Engineer: This site is an exposed face of beta strands, with aromatic and aliphatic side chains among charged ones and a small loop alongside. A binder has to cover the greasy parts without stranding polar groups. The target is a cold-shock protein from Streptomyces lydicus, and the binder is a helical minibinder of 93 residues.

Target: MIMRVRAMPTGTVKWYEAGRGVGVITQDGTETDAMAFRSAIQGNRERGLLQGERVLFNITQDAAGIRADNIYRLGQL

Starting binder: MSEKEAFDRLEELWDRAKNLVAPALPEDRREGVEKFFESGKEAIRAIRAGEEAEKRLRELKKALRKNAKEFGAVSPEAAAVIREMYRIAKGLR

The two are predicted to dock like this:
């Protein structure tokens, strides 16, 4: 899919609890913390995320809080 | 249940869910979770105040269904609390 107007934010995984499927990503520039749920991780979801890992994601603010969706790992090789 | 009682209950239950989820995590990992819950509490208060209430209520109900699933692995008890919030929110129409 070709990105049209907005690039997806990048950020860094502040922490992730693999056994519980929850973590926090800090968005570059804004320093906004967003909840990261296992269900939003693209690719190998069971591995989860690693602290310090660079990610591309959508930031969503809805009625329940700020979350990261469509999480792609950038530092993964 | 009156509208006032429903909103009082929603705020109480959201705080209860926070207090079930946050302690399930190491202390140094609670801040981001607590900020998430504070944002949701502000959203409930905005609905209560009538700020775009129909739209925000629809969005809240959608978010609560998602949160109940998402927090289940952290705390099954929190998931149950959030499902009860969903039932209450449905009744506000």
């Amino acid at each position: 899919m070709i990105m049209r107007v907005r690039a997806m934010p990048t950020g860094t995984v502040k922490w992730y609890e693999a056994g519980r499927g929850v973590g926090v990503i800090t968005q570059d520039g804004t320093e906004t913390d967003a909840m990261a749920f296992r269900s939003a991780i693209q690719g190998n979801r069971e591995r989860g995320l690693l602290q310090g890992e660079r990610v591309l994601f959508n930031i969503t603010q809805d009625a329940a809080g700020i979350r990261a969706d469509n999480i792609y790992r950038l530092g993964q090789l | 249940m009156s509208e006032k009682e429903a909103f009082d209950r929603l705020e109480e239950l959201w705080d209860r869910a926070k207090n079930l989820v946050a302690p399930a995590l190491p202390e140094d990992r609670r801040e981001g979770v607590e900020k998430f819950f504070e944002s949701g509490k502000e959203a409930i208060r905005a609905i209560r105040a009538g700020e775009e209430a129909e739209k925000r209520l629809r969005e809240l109900k959608k978010a609560l269904r998602k949160n109940a699933k998402e927090f289940g692995a952290v705390s099954p008890e929190a998931a149950a609390v959030i499902r009860e919030m969903y039932r209450i929110a449905k009744g506000l129409r």

Analyst: Every structure and outcome here is computed, and none has experimental support. Each candidate is compared with the parent sequence, the best design so far.

Engineer: Start with F36Y, K66F and N67T. Binder Phe36 rests on target Met35 and Ala64 through Ile66, Lys66 sits near the like-charged target Arg67, and Asn67 grazes target Ala64 and Arg67. Does this cost predicted binding?

Analyst: No, it gains, and becomes the parent sequence. Tyr36 keeps its predecessor's contacts, while Phe66 lies against target Phe37 and Arg67. Binder Gly40 gains a backbone hydrogen bond to target Ala64, and binder Glu70 trades its salt bridge with target Arg67 for a hydrogen bond to target Ser39. Replacing repulsion with packing plausibly helps, though no edit is isolated.

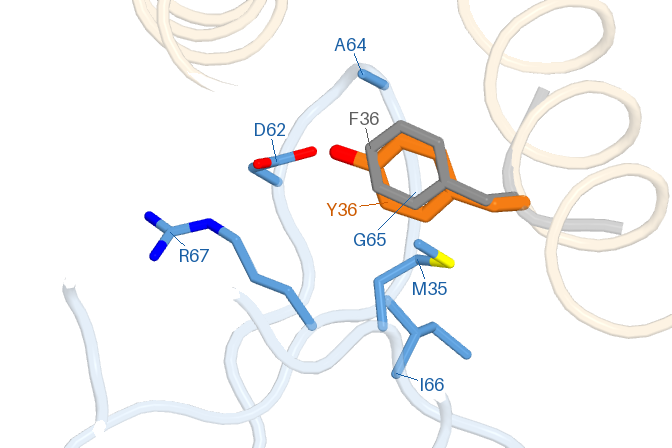
F36Y beside target Met35, Asp62 and Ala64 through Arg67, with the old side chain gray, the new one orange and target residues blue. Only one of the repeated predictions is pictured each time, with dashes for its possible hydrogen bonds; the description keeps to bonds found in a majority of the models.

Engineer: Next are F7L, off the interface, and A43S, where the alanine touches target Ala63. Which way does predicted binding move?

Analyst: Upward, and both edits carry forward. Ser43 keeps that contact and hydrogen-bonds to the target Ala63 backbone, while binder Lys35 gains a salt bridge with target Asp33. A small hydroxyl probably suits the loop's exposed backbone, though Leu7 may contribute indirectly.

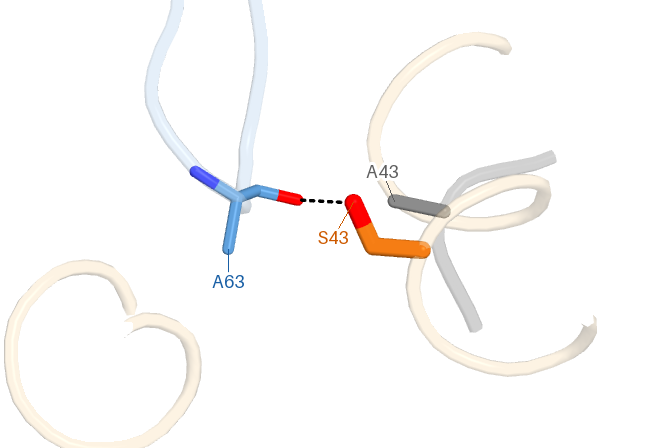
A43S beside target Ala63.

Engineer: Are S39L and F71D neutral together? Binder Ser39 skims the target loop around Ala64, and Phe71 covers target Val22, Met35 and Phe37.

Analyst: No, they are predicted to be very detrimental, with no reliable docking, so we drop them. Aspartate would put a charge on a hydrophobic patch, and leucine may crowd the loop.

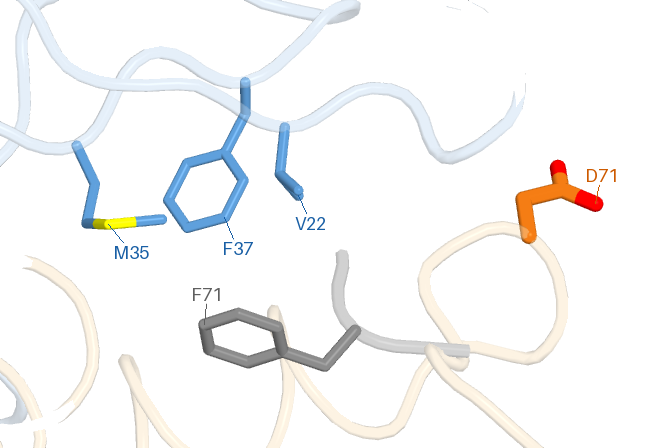
F71D laid onto the parent's pose, with target Val22, Met35 and Phe37.

Engineer: Binder Trp14 contacts target Ala64, and Glu59 brushes target Ala63. With W14L and E59V, does the binder hold on as well?

Analyst: No, far less well in the model, which finds no convincing arrangement. The parent stays. The large tryptophan may support both the target loop and the binder's own helices, but Val59 could share the blame.

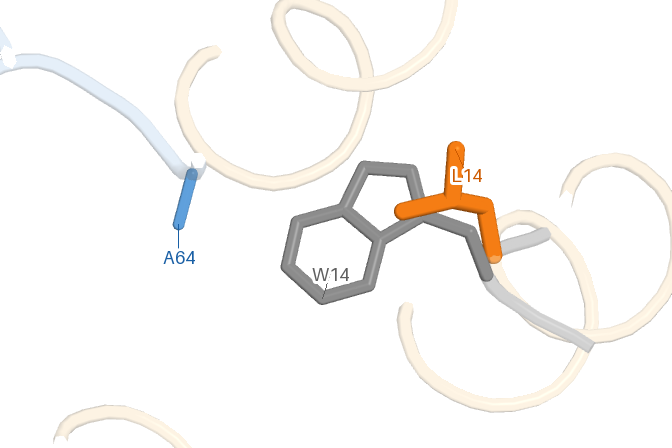
W14L laid onto the parent's pose, with target Ala64.

Engineer: Is binding better with G32L and L60F? Binder Gly32 lies lightly against target Val24 and Met35, and Leu60 meets target Ala63.

Analyst: No, it is predicted to be far worse, and neither is kept. Leu32 reaches target Val24 and Asp33 through Met35, and Phe60 still meets target Ala63. But binder Lys35 loses its salt bridge and Phe71 leaves target Val22. The added bulk may shift the binder off its seat.

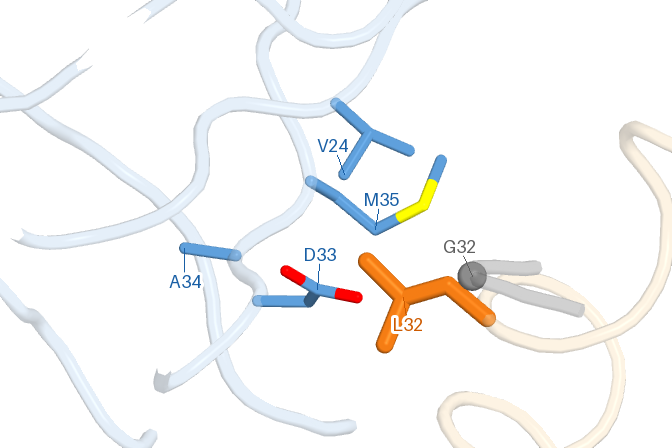
G32L with target Val24, Asp33, Ala34 and Met35.

Engineer: Do R29Q, G40S and L60K cost anything? Binder Arg29 lies on target Trp15 and pairs with target Glu17, while Gly40 and Leu60 meet the loop at target Ala64 and Ala63.

Analyst: Yes, much predicted binding is lost, so the parent stands. Gln29 keeps target Trp15 but cannot form the salt bridge, and Ser40 loses the backbone hydrogen bond. Lys60 bonds to the target Ala63 backbone, apparently without compensating. Close approach to the loop may require glycine.

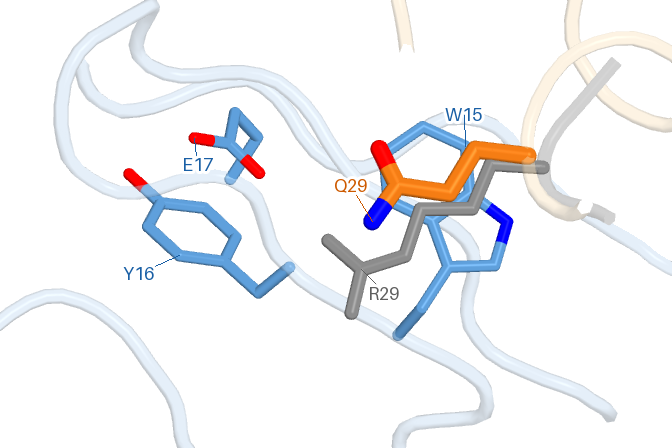
R29Q with target Trp15, Tyr16 and Glu17.

Engineer: Where do F71V and V74Y take us? Binder Phe71 covers the hydrophobic patch, and Val74 touches target Val22 and Arg20, bonding to the latter through its backbone.

Analyst: Sharply downward in the prediction, and both are discarded. Val71 makes no lasting contact, and Tyr74 keeps only the packing against target Arg20. Valine seems too short for the first position, and tyrosine perhaps too large for the second.

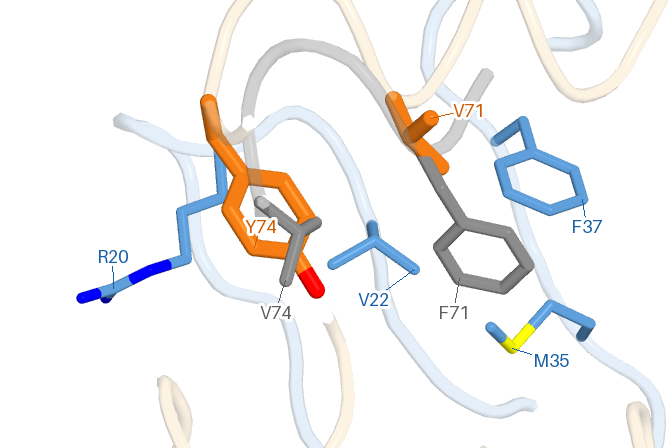
F71V and V74Y with target Arg20, Val22, Met35 and Phe37.

Engineer: Is the combination P26Y, Y36F and G40H neutral? Binder Pro26 grazes target Glu17, Tyr36 spans target Met35 and the loop, and Gly40 bonds to target Ala64.

Analyst: No, the model finds it severely detrimental and cannot place the binder reliably. We keep the parent. Phe36 docks in the starting design, so suspicion falls more on histidine crowding the loop, or on losing the proline.

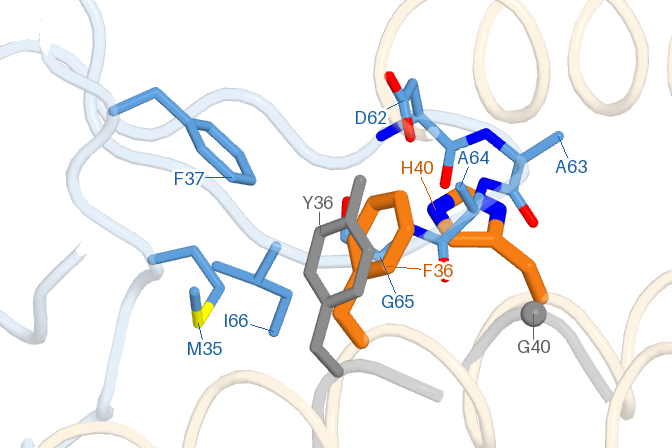
Y36F and G40H laid onto the parent's pose, with target Met35, Phe37 and Asp62 through Ile66.

Engineer: Does the R29E and V33A variant hold on as well? Binder Arg29 pairs with target Glu17, and Val33 contacts target Trp15 and Met35.

Analyst: No, its predicted hold is far poorer, with no dependable pose, so it is set aside. Glutamate would face another acid, and alanine would offer less hydrophobic cover.

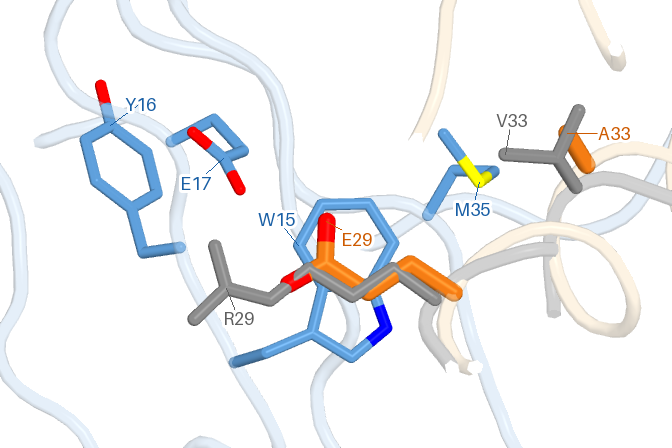
R29E and V33A with target Trp15, Tyr16, Glu17 and Met35.

Engineer: Neither binder Pro23 nor Glu34 has a lasting target contact. Is binding better with P23K and E34R?

Analyst: Yes, it is predicted to be better, and this becomes the parent sequence. Neither new residue engages the target. Binder Leu25 gains target Glu17, and Gly40 adds a backbone bond to target Ala63, while Val33 loses its packing and Phe71 leaves target Val22. The binder may settle differently, but the contacts don't clearly explain the gain.

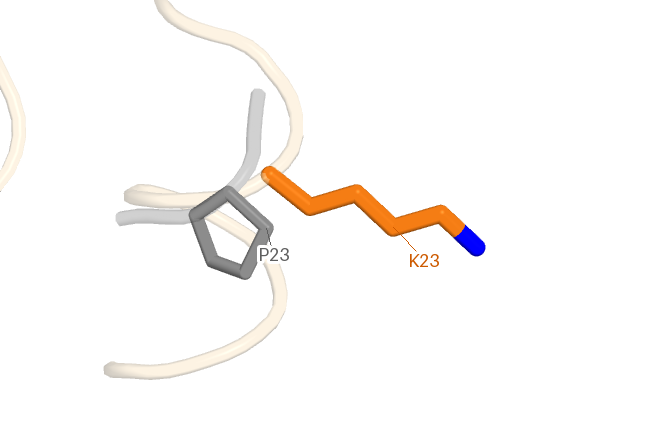
P23K, with no target residue close enough to draw.

Engineer: Do V33I and F71R cost us? Binder Val33 now just brushes target Met35, and Phe71 rests on target Phe37.

Analyst: Yes, the predicted loss is large, and both are dropped. Ile33 meets target Met35 more fully, but Arg71 finds no stable partner, and binder Gly40 loses its bond to target Ala63. As with aspartate and valine, giving up the ring at position 71 is the likely problem.

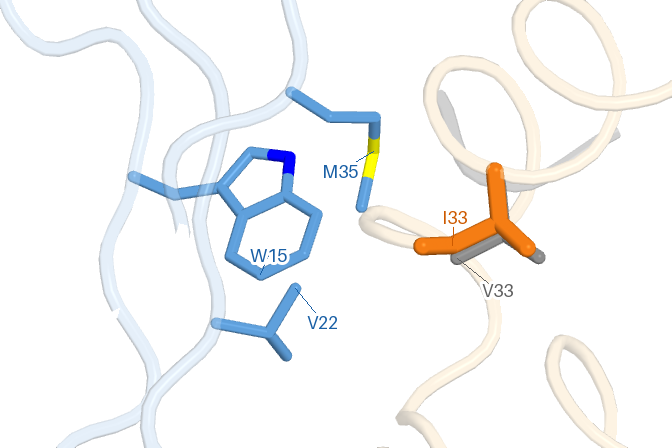
V33I with target Trp15, Val22 and Met35.

Engineer: In what direction do A22L, K35F and E54R move binding? Only binder Lys35 has a partner, target Asp33.

Analyst: Predicted binding stays about level, and the parent remains. Phe35 exchanges the salt bridge for contact with target Ile66. Binder Glu31 pairs with target Lys14 and Val33 regains its packing, while Leu25 and Pro26 leave target Glu17. The gains and losses seem to cancel.

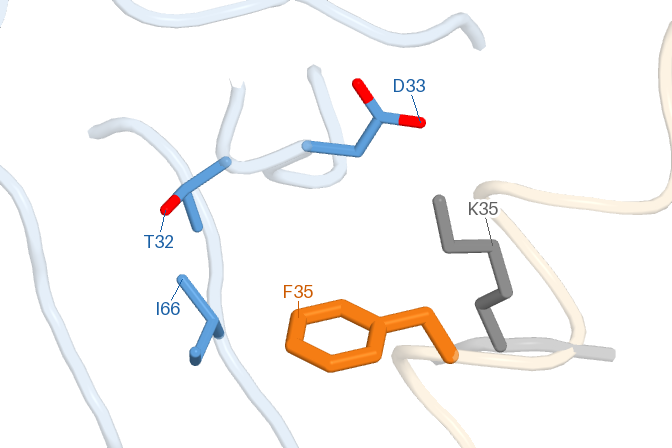
K35F with target Thr32, Asp33 and Ile66.

Engineer: Are R65L and R93Q neutral? Neither binder arginine engages the target.

Analyst: Yes, they are predicted to be neutral, and are not adopted. Their replacements also stay clear of the target, which probably explains it.

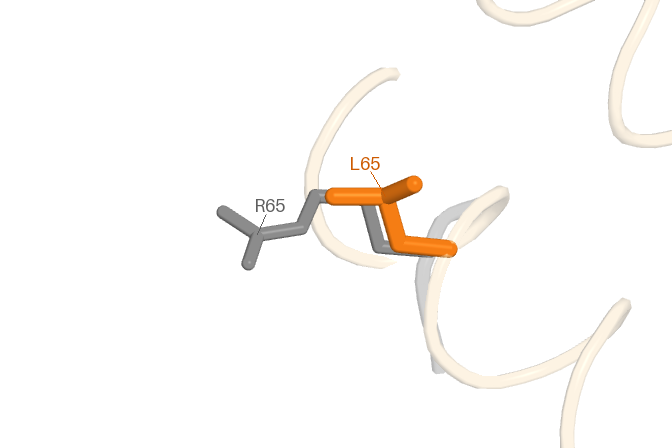
R65L, with no target residue close enough to draw.

Engineer: Does the binder hold on as well with L25H, Y36V and V74A? Binder Leu25 touches target Glu17 and Arg20, Tyr36 spans target Met35 and the loop, and Val74 meets target Arg20 and Val22.

Analyst: No, the prediction is far worse, with no credible docking, so the parent stays. All three edits remove nonpolar surface from the interface, and their shares can't be separated.

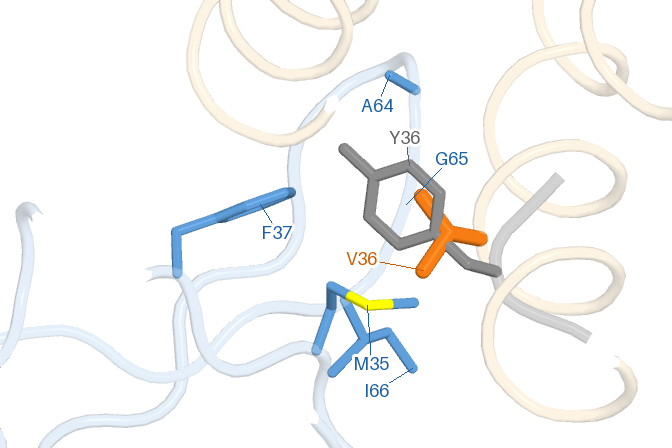
Y36V laid onto the parent's pose, with target Met35, Phe37, Ala64, Gly65 and Ile66.

Engineer: Is binding better with L60G and E70D? Binder Leu60 contacts target Ala63, while Glu70 lies on target Phe37 and bonds to target Ser39.

Analyst: No, it is modelled as far worse, and we keep neither. Asp70 retains those interactions, but Gly60 hardly reaches target Ala63, and binder Phe66 leaves target Phe37. Glycine may loosen the helix. Since phenylalanine and lysine also appear in poor candidates, leucine's size and greasiness may both matter.

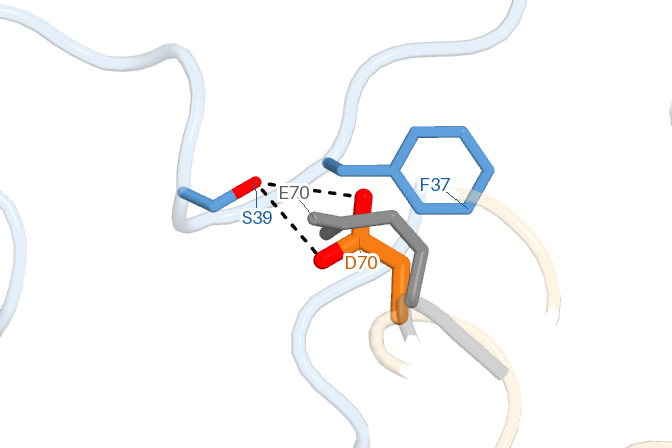
E70D with target Phe37 and Ser39.

Engineer: Do R29E and A63E cost binding? Binder Arg29 engages target Trp15 and Glu17, and the binder's own Ala63 nestles against target Asp62, Ala63 and Ala64.

Analyst: Yes, predicted binding falls steeply, with no trustworthy pose, so both are dropped. Each edit puts an acid near a target acid, Glu17 or Asp62, and repulsion is a likely cause.

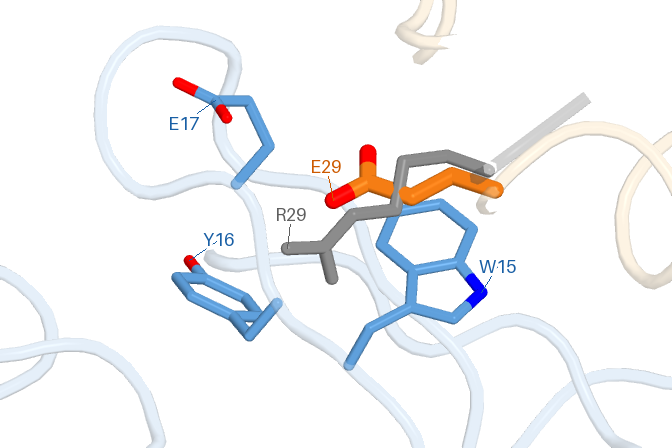
R29E with target Trp15, Tyr16 and Glu17.

Engineer: Which design comes out best?

Analyst: The one carrying F7L, P23K, E34R, F36Y, A43S, K66F and N67T. Its interface is confidently modelled, and it is predicted to be far better than the start.

Final binder: MSEKEALDRLEELWDRAKNLVAKALPEDRREGVRKYFESGKESIRAIRAGEEAEKRLRELKKALRFTAKEFGAVSPEAAAVIREMYRIAKGLR

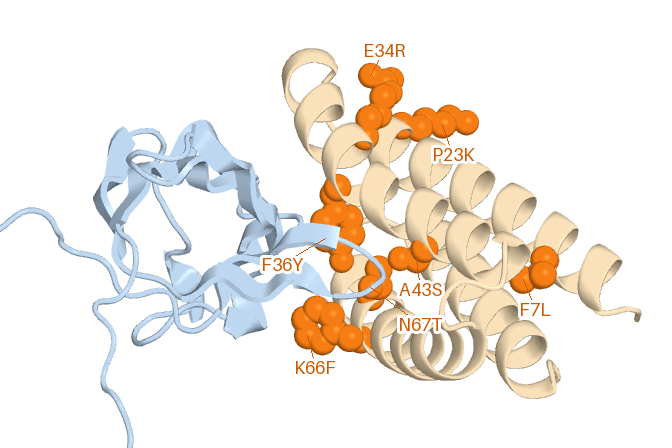
The final complex, with the target pale blue, the binder pale orange and side chains that differ from the start as orange spheres.

Engineer: What does this target want from a binder?

Analyst: The predictions favor aromatic rings at binder positions 36, 66 and 71, covering target Met35, Ile66 and Phe37. Against the target loop, they favor small binder residues, Gly40, Ser43 and Ala63, with Trp14 and Leu60 alongside and hydrogen bonds to the loop's backbone. At the edges, they favor binder Arg29 against target Trp15 and Glu17, Leu25 and Val74 by target Arg20, and an acid at position 70 bonding to target Ser39.

They disfavor like charges facing each other, charge on the hydrophobic patch, shrinking the large nonpolar contacts, and bulk at binder positions 32 and 40. Because every candidate combines edits, these preferences remain inferences.